User: The target is a UPF0033 domain-containing protein: MTEKLDITGKVCPFCVLSVDQKLKTMQTGDTLTVLCDHGSAATGSIPEYAEMKGWKSSVKLIEHGLWEIIITKS

The starting antibody Fv, numbered sequentially along its heavy (HC) and light (LC) chains, is: VH: EVQLVQSGAEVKKPGSSVKVSCKASGGTFRDLAISWVRQAPGQGLEWMGGIDAEFGMANYAQKFQGRVTITADESTSTAYMELSSLRSEDTAVYYCARLVIKGDSIGIWGQGTLVTVSS VL: NFMLTQPHSVSESPGKTVTISCTRSSGSIGLSVFYWYQQRPGSAPTTVIYRGTKRPSGVPDRFSGSIDSSSNSASLTISGLKTEDEADYYCQSLDNSTSERVFGGGTKLTVL

Computed backbone of the complex, before any changes:
């Protein structure tokens, strides 16, 4: 149902690659919560990946240098 | 606990290459993002590049693009940095490091490898 | 691409407080992840602050980090200075556009 992925420490393109690999193991309707410390990936590349798939995403800054991205596989 | 152990000091001639190894022990190698950072005598820290051990792909500082190659061998939990076309100004201590702290981990630096480039 | 500017040196007496600045030359500090490293002479660096404000396990709580968006800078503050704190200190941040890690020039802390 809901799964977590910690990609802190990764850089482009590995942030999106890690997210893609994880979502491929998940079912339609499942939610992935991603922790990311790469600002351009968290606010750009990962949400754009979700948009390209037709899936919903949201981004939240947890603290300086740490974002949470929620992706719903639809 | 992750530890990073580097290969020993090297003396090289200008124009040659050097390959420094960095063996990780403890923890999961695939989760490591290994960077290479050098420090010339009396100088500051300079990031050279890094590798994602899970994907086996590297990125490099523009200054070193074309001269540095960073690789990893998951089966031996070892990262490598090779610097080619050595010059006297490449004389430095070369560190491998996990610069990013993730979860409960502590940022870990290798002990450093002195590379001396002289005629 | 950007530069991280630190003072070349700072000094202060034991027991006092020192603050070392790290100013980012361009791009918002809000997207940059900042780290601080301590390097004693002859030793490898060690991490004293991660993600701008966090201390790794084993780092004394007299070390603190802060972020100031208005001046586009990060700061390392060391209170209750001890002679063992005499070292070089480096800030480091990620260039989000190139994925390069950029170090500041370093600050030599002298405890007199």
């Amino acid at each position: 149902m809901t799964e977590k992925l910690d990609i802190t420490g990764k850089v482009c393109p590995f942030c999106v690659l890690s997210v893609d690999q994880k979502l491929k193991t998940m079912q339609t309707g499942d939610t992935l919560t991603v922790l990311c410390d790469h600002g351009s990936a968290a606010t750009g590349s990962i949400p754009e990946y979700a948009e390209m798939k037709g899936w919903k995403s949201s981004v939240k800054l947890i603290e300086h240098g740490l974002w949470e991205i929620i992706i719903t596989k639809s | 606990e992750v530890q990073l152990v580097q290969s020993g000091a090297e003396v090289k001639k200008p124009g040659s290459s050097v390959k420094v190894s960095c063996k990780a022990s403890g923890g999961t190698f695939r989760d490591l993002a290994i960077s290479w950072v050098r420090q010339a005598p009396g100088q500051g820290l300079e990031w050279m590049g890094g590798i994602d051990a899970e994907f086996g792909m590297a990125n490099y500082a523009q200054k070193f693009q074309g001269r540095v190659t960073i690789t990893a061998d998951e089966s031996t939990s070892t990262a490598y940095m090779e610097l080619s076309s050595l010059r006297s100004e490449d004389t430095a201590v070369y560190y491998c490091a996990r610069l990013v702290i993730k979860g409960d981990s502590i940022g870990i630096w290798g002990q450093g490898t002195l590379v001396t480039v002289s005629s | 691409n950007f530069m991280l500017t630190q003072p070349h040196s700072v000094s202060e007496s034991p027991g006092k407080t020192v603050t070392i600045s790290c100013t980012r030359s361009s791009g918002s500090i809000g997207l940059s992840v900042f780290y601080w490293y301590q390097q004693r002479p002859g030793s490898a660096p060690t991490t004293v602050i991660y993600r701008g404000t966090k201390r790794p396990s084993g780092v004394p709580d007299r070390f603190s980090g802060s972020i100031d968006s208005s001046s586009n800078s990060a700061s390392l503050t060391i209170s209750g200075l001890k002679t063992e704190d005499e070292a070089d200190y480096y800030c480091q941040s990620l260039d989000n556009s190139t994925s390069e890690r950029v170090f500041g020039g370093g600050t030599k802390l002298t405890v007199l």

Model: All structures and binding effects discussed here are inferred by computation, not measured.

User: How does the first candidate, LC Leu94Met, fare?

Model: It scores level with the start, which stays the reference. In CDR-L3, leucine rests against target Val11 and His38, whereas the more flexible methionine keeps only Val11. HC Lys102 gains a hydrogen bond to the target's Thr8 backbone, perhaps offsetting that loss.

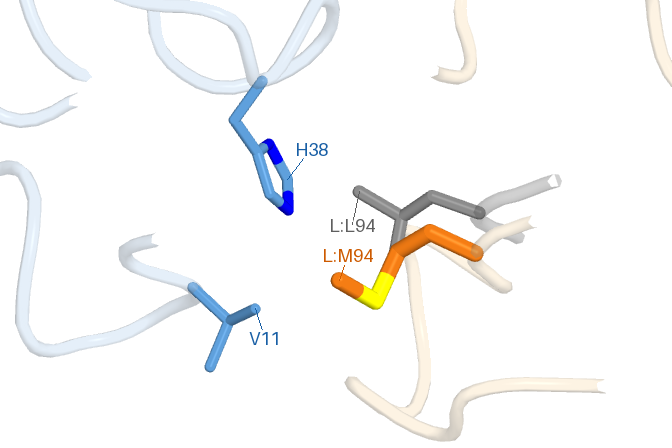
LC Leu94Met, with the old side chain gray, the new one orange, and target Val11 and His38 blue. Throughout, dashed lines are the polar contacts of just the one model drawn; the discussion ignores those that don't recur across predictions.

User: What about HC Phe55Ile with LC Arg51Asn?

Model: That pair scores far below the reference. HC Phe55 in CDR-H2 covers the target's helical Phe14, Leu17 and Gln21, while LC Arg51 in CDR-L2 forms a salt bridge with target Glu63. The candidate cannot be placed reliably on the target, so its contacts are unknown, and neither swap can be blamed alone.

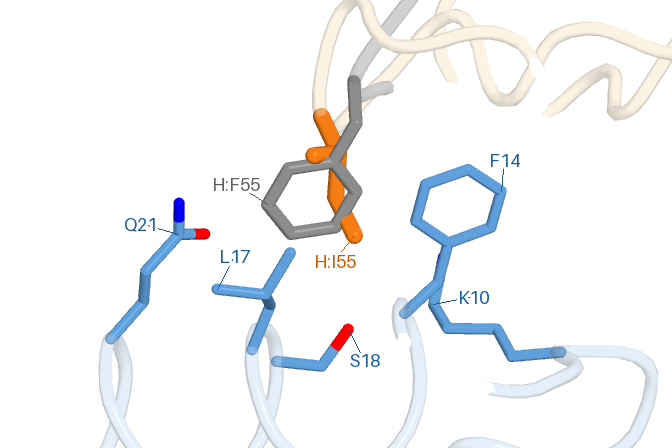
HC Phe55Ile, with target Phe14, Leu17 and Gln21.

User: And LC Arg51Leu by itself?

Model: It scores below the reference. Leucine still touches target Leu66 but gives up arginine's contact with Gly65 and salt bridge to Glu63. A nonpolar side chain apparently cannot replace the charge pairing here.

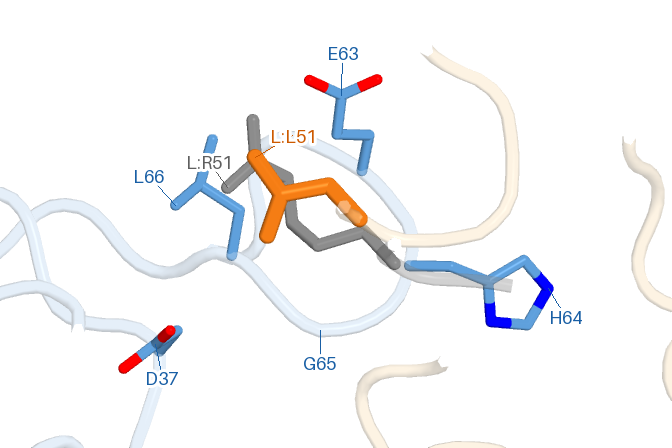
LC Arg51Leu beside target Glu63, Gly65 and Leu66.

User: What does HC Met57Phe do?

Model: The candidate scores about even with the reference. Either side chain at this CDR-H2 position lies against target Phe14, so an aromatic ring brings no evident advantage. Elsewhere, HC Lys102 shifts from target Asp6 to Thr8. Methionine stays.

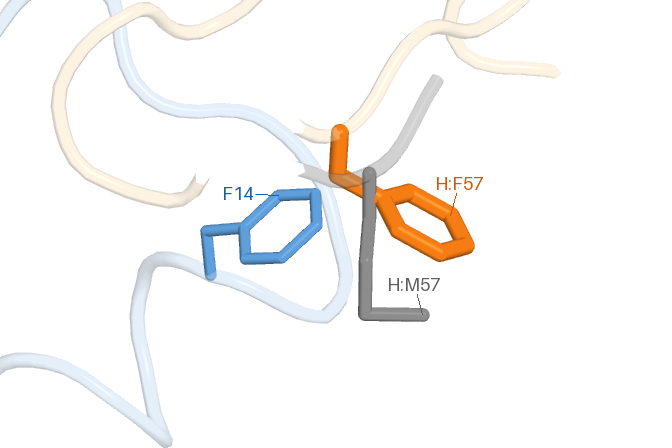
HC Met57Phe beside target Phe14.

User: How about LC Leu31Asn plus LC Asn96Asp?

Model: Together they score on a par with the reference and are not kept. In CDR-L1, position 31 largely withdraws from target Gly39. In CDR-L3, position 96 trades contact with target His38 for contact and a backbone hydrogen bond with Ser40. These changes may cancel.

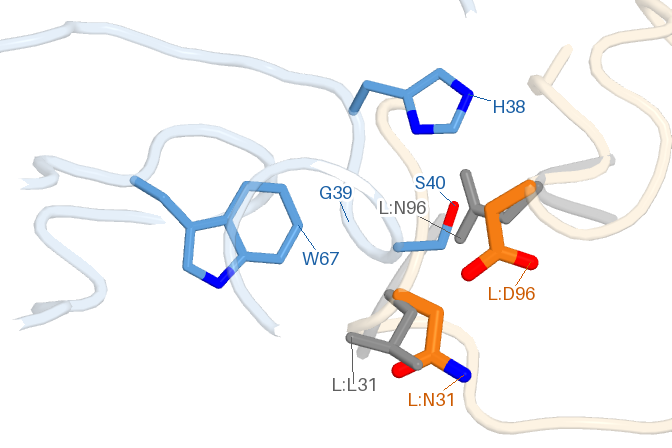
LC Leu31Asn and Asn96Asp, with target His38, Gly39, Ser40 and Trp67.

User: What happens with LC Val33Gly?

Model: It scores above the reference and takes its place. Valine in CDR-L1 sits against target Asp37 and Gly65, while glycine only grazes His64 and Gly65. However, the LC Phe34 backbone now hydrogen-bonds to target His64, and LC Asn96 to the target's Gly39 backbone, although HC Lys102 loses its bond to target Asp6. Removing the side chain may let the surrounding loops settle more favorably.

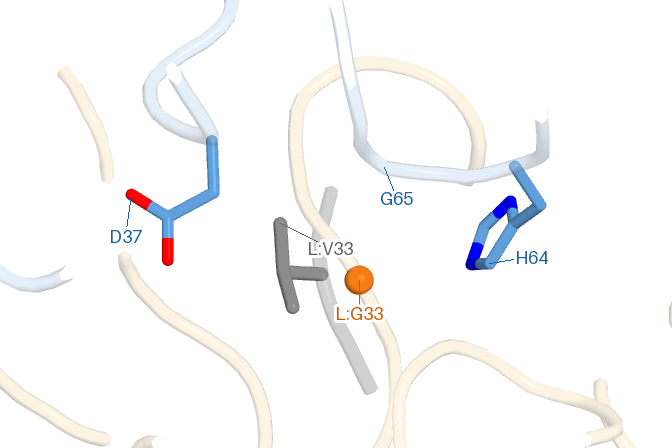
LC Val33Gly near target Asp37, His64 and Gly65.

User: And next door, LC Ser32Thr?

Model: This scores below the new reference. Position 32 keeps its backbone hydrogen bond to target His64, but LC Phe34 loses its own, and LC Asn96 loses bonds to the target backbone at Gly39 and Ser40. Threonine's extra methyl may disturb the loop's fit.

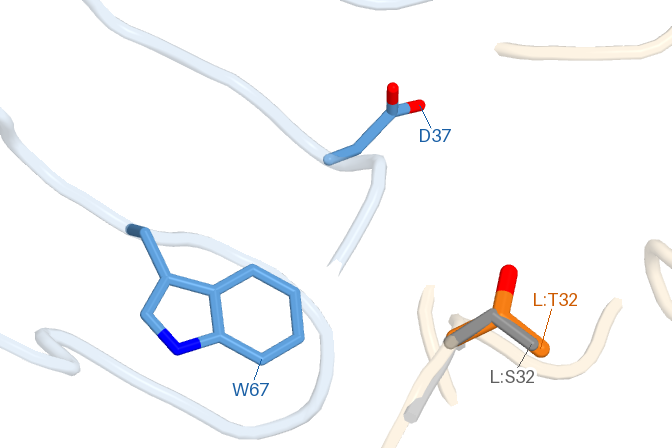
LC Ser32Thr, with target Asp37 and Trp67.

User: How does LC Lys54Arg compare?

Model: It scores below the reference. Both residues form a salt bridge from CDR-L2 to target Glu63, but arginine lacks lysine's close packing there, and the LC Phe34 bond to target His64 disappears. Since the charge is unchanged, the bulkier tip is a plausible cause.

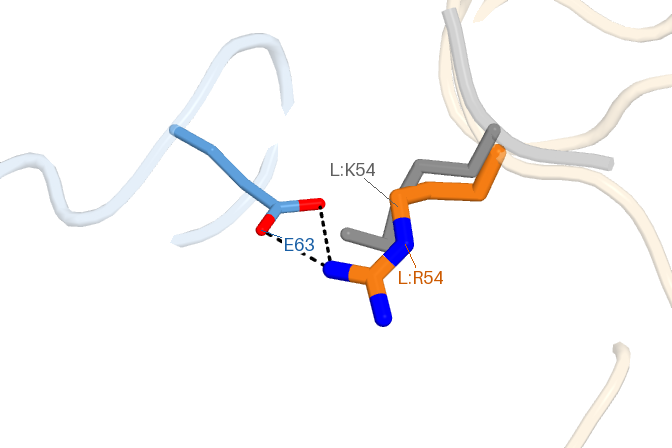
LC Lys54Arg beside target Glu63.

User: What about HC Val100Lys?

Model: The swap scores far below the reference. Like valine, lysine at this CDR-H3 position contacts target Thr8 and Gly9, and it adds a hydrogen bond to the Thr8 backbone. The LC gains bonds to target Asp37 and Gly9 but loses others to His64, Gly39 and Ser40. Accommodating a long, charged side chain may distort the interface, though the contacts alone do not explain so large a drop.

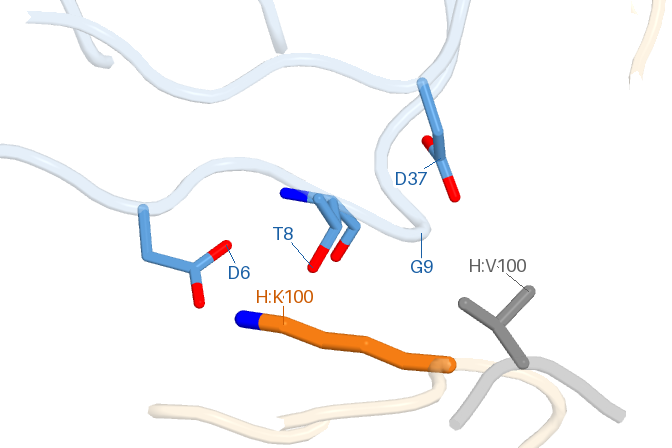
HC Val100Lys, with target Asp6, Thr8, Gly9 and Asp37.

User: And HC Ala33Val?

Model: This candidate scores above the reference and replaces it. Alanine in CDR-H1 hardly reaches target Gly9, whereas valine nestles against Gly9 and Lys10. The added nonpolar bulk probably fills a small gap, outweighing a lost backbone bond from LC Ser32 to target His64.

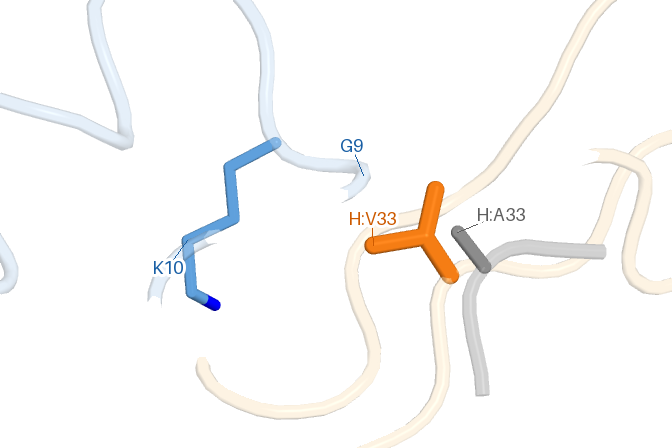
HC Ala33Val beside target Gly9 and Lys10.

User: What if HC Phe55Ile is paired with LC Phe34His?

Model: The combination scores below the reference. Isoleucine retains target Phe14, Leu17 and Ser18 but no longer reaches Gln21, while histidine preserves the backbone bond to target His64. Reduced coverage of the helix could be responsible, but neither swap is tested alone.

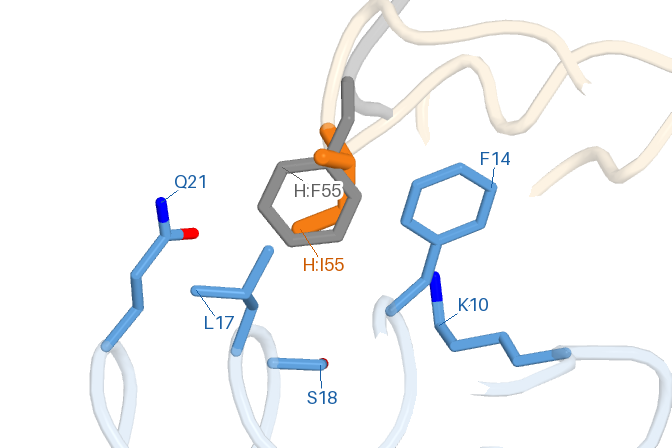
HC Phe55Ile, with target Phe14, Leu17, Ser18 and Gln21.

User: How do LC Gly52Ser and LC Ser99Asp fare together?

Model: They score above the reference, and both carry forward. In CDR-L2, serine contacts and hydrogen-bonds to target His64, which glycine only brushes. In CDR-L3, aspartate keeps the contact with target Val11 and adds hydrogen bonds to His38 and the Cys12 backbone. Target His64 also exchanges its backbone partner, LC Phe34, for LC Ile29. Both new side chains seem to satisfy polar groups, but their contributions cannot be separated.

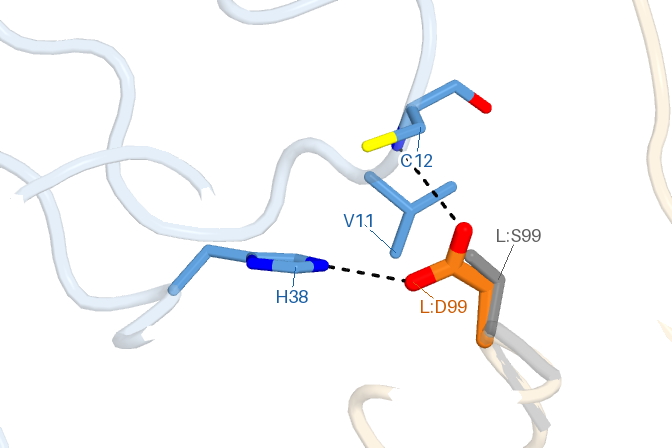
LC Ser99Asp beside target Val11, Cys12 and His38.

User: What does HC Lys102Val do?

Model: It scores about the same as the reference, which stands. Lysine in CDR-H3 touches target Asp6 and bonds to its backbone, while valine scarcely meets Asp6 or Thr8. That bond comes and goes among candidates and probably contributes little.

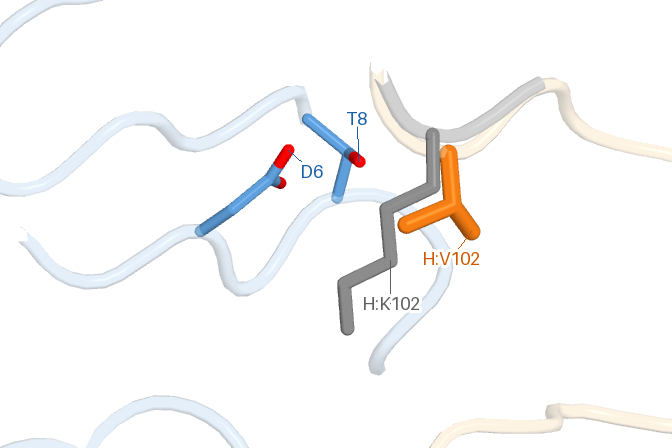
HC Lys102Val near target Asp6 and Thr8.

User: And LC Lys54Asn?

Model: It scores level with the reference, so lysine remains. A hydrogen bond to target Glu63 replaces the salt bridge. Taken with the arginine candidate, this suggests that fit matters more here than positive charge.

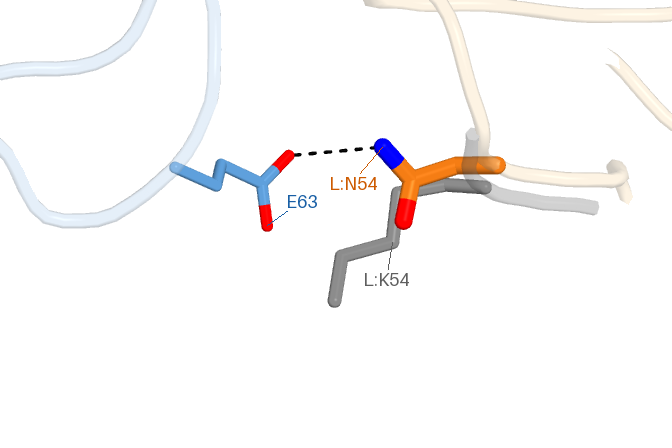
LC Lys54Asn beside target Glu63.

User: How about LC Asp99Trp?

Model: That scores below the reference. Tryptophan leans on target Val11 and Cys12 but forfeits the hydrogen bonds to His38 and the Cys12 backbone. A large ring seems a poor substitute for aspartate's compact hydrogen-bond acceptors.

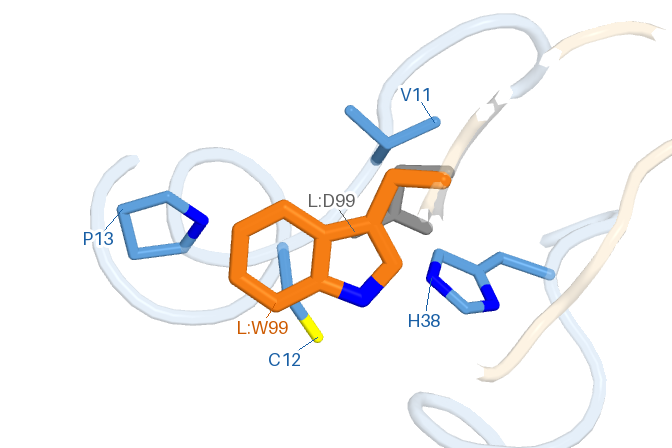
LC Asp99Trp, with target Val11, Cys12, Pro13 and His38.

User: What happens with LC Ser52Lys?

Model: The candidate scores below the reference. Lysine still touches target His64 but lacks serine's hydrogen bond, and LC Ile29 and Phe34 lose their interactions with that histidine too. New bonds elsewhere, to target Ser18 and Asp37, apparently do not compensate. Lysine may be too long for this site.

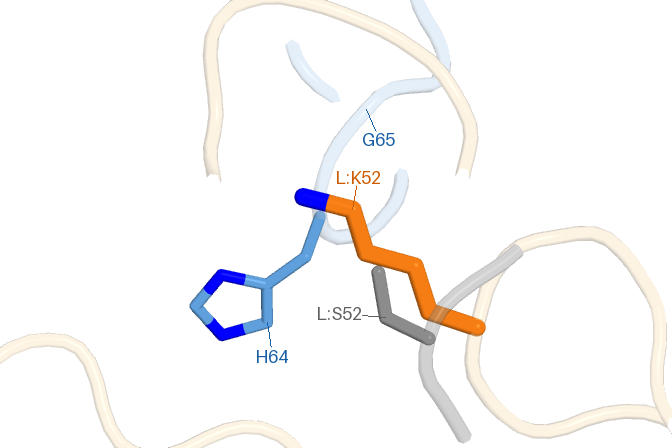
LC Ser52Lys beside target His64 and Gly65.

User: Which candidate is best overall?

Model: The one combining HC Ala33Val with LC Val33Gly, Gly52Ser and Ser99Asp scores far above the start, and its interface is predicted with confidence. Its sequence is: VH: EVQLVQSGAEVKKPGSSVKVSCKASGGTFRDLVISWVRQAPGQGLEWMGGIDAEFGMANYAQKFQGRVTITADESTSTAYMELSSLRSEDTAVYYCARLVIKGDSIGIWGQGTLVTVSS VL: NFMLTQPHSVSESPGKTVTISCTRSSGSIGLSGFYWYQQRPGSAPTTVIYRSTKRPSGVPDRFSGSIDSSSNSASLTISGLKTEDEADYYCQSLDNSTDERVFGGGTKLTVL

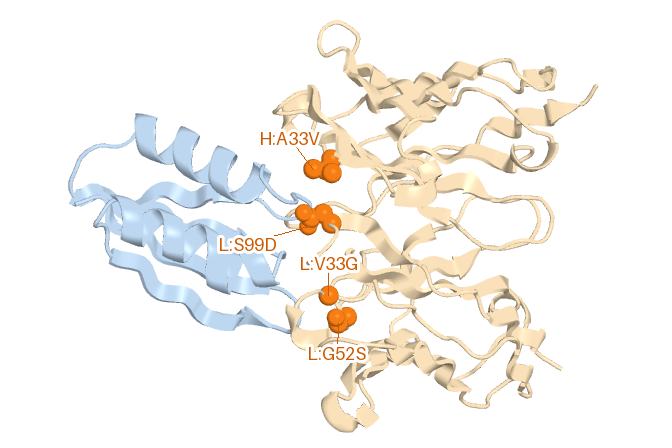
The whole final complex, with the target pale blue, the binder pale orange and side chains that differ from the start as orange spheres.

User: What does this target want from a binder?

Model: On the HC, the predictions favor a modest nonpolar side chain at 33, against target Lys10, and valine over lysine at 100, beside target Gly9. The best model also spreads aromatic HC Phe55 across the target helix from Phe14 to Gln21, and pairs acidic HC Asp52 and Glu54 with target Lys10, though those acids are never varied.

On the LC, they favor arginine at 51 for target Glu63, glycine at 33, and short hydrogen-bonding side chains: serine at 52 for target His64, and aspartate at 99 for target His38 and the Cys12 backbone. LC Asn96 extends that modelled network to target Gly39 and Ser40.

There is some latitude, as HC 57 tolerates phenylalanine, HC 102 valine and LC 54 asparagine. The predictions disfavor leucine at LC 51 and extra bulk at LC 32, 52, 54 and 99. They weigh most heavily against lysine at HC 100 and the pairing of HC Phe55Ile with LC Arg51Asn.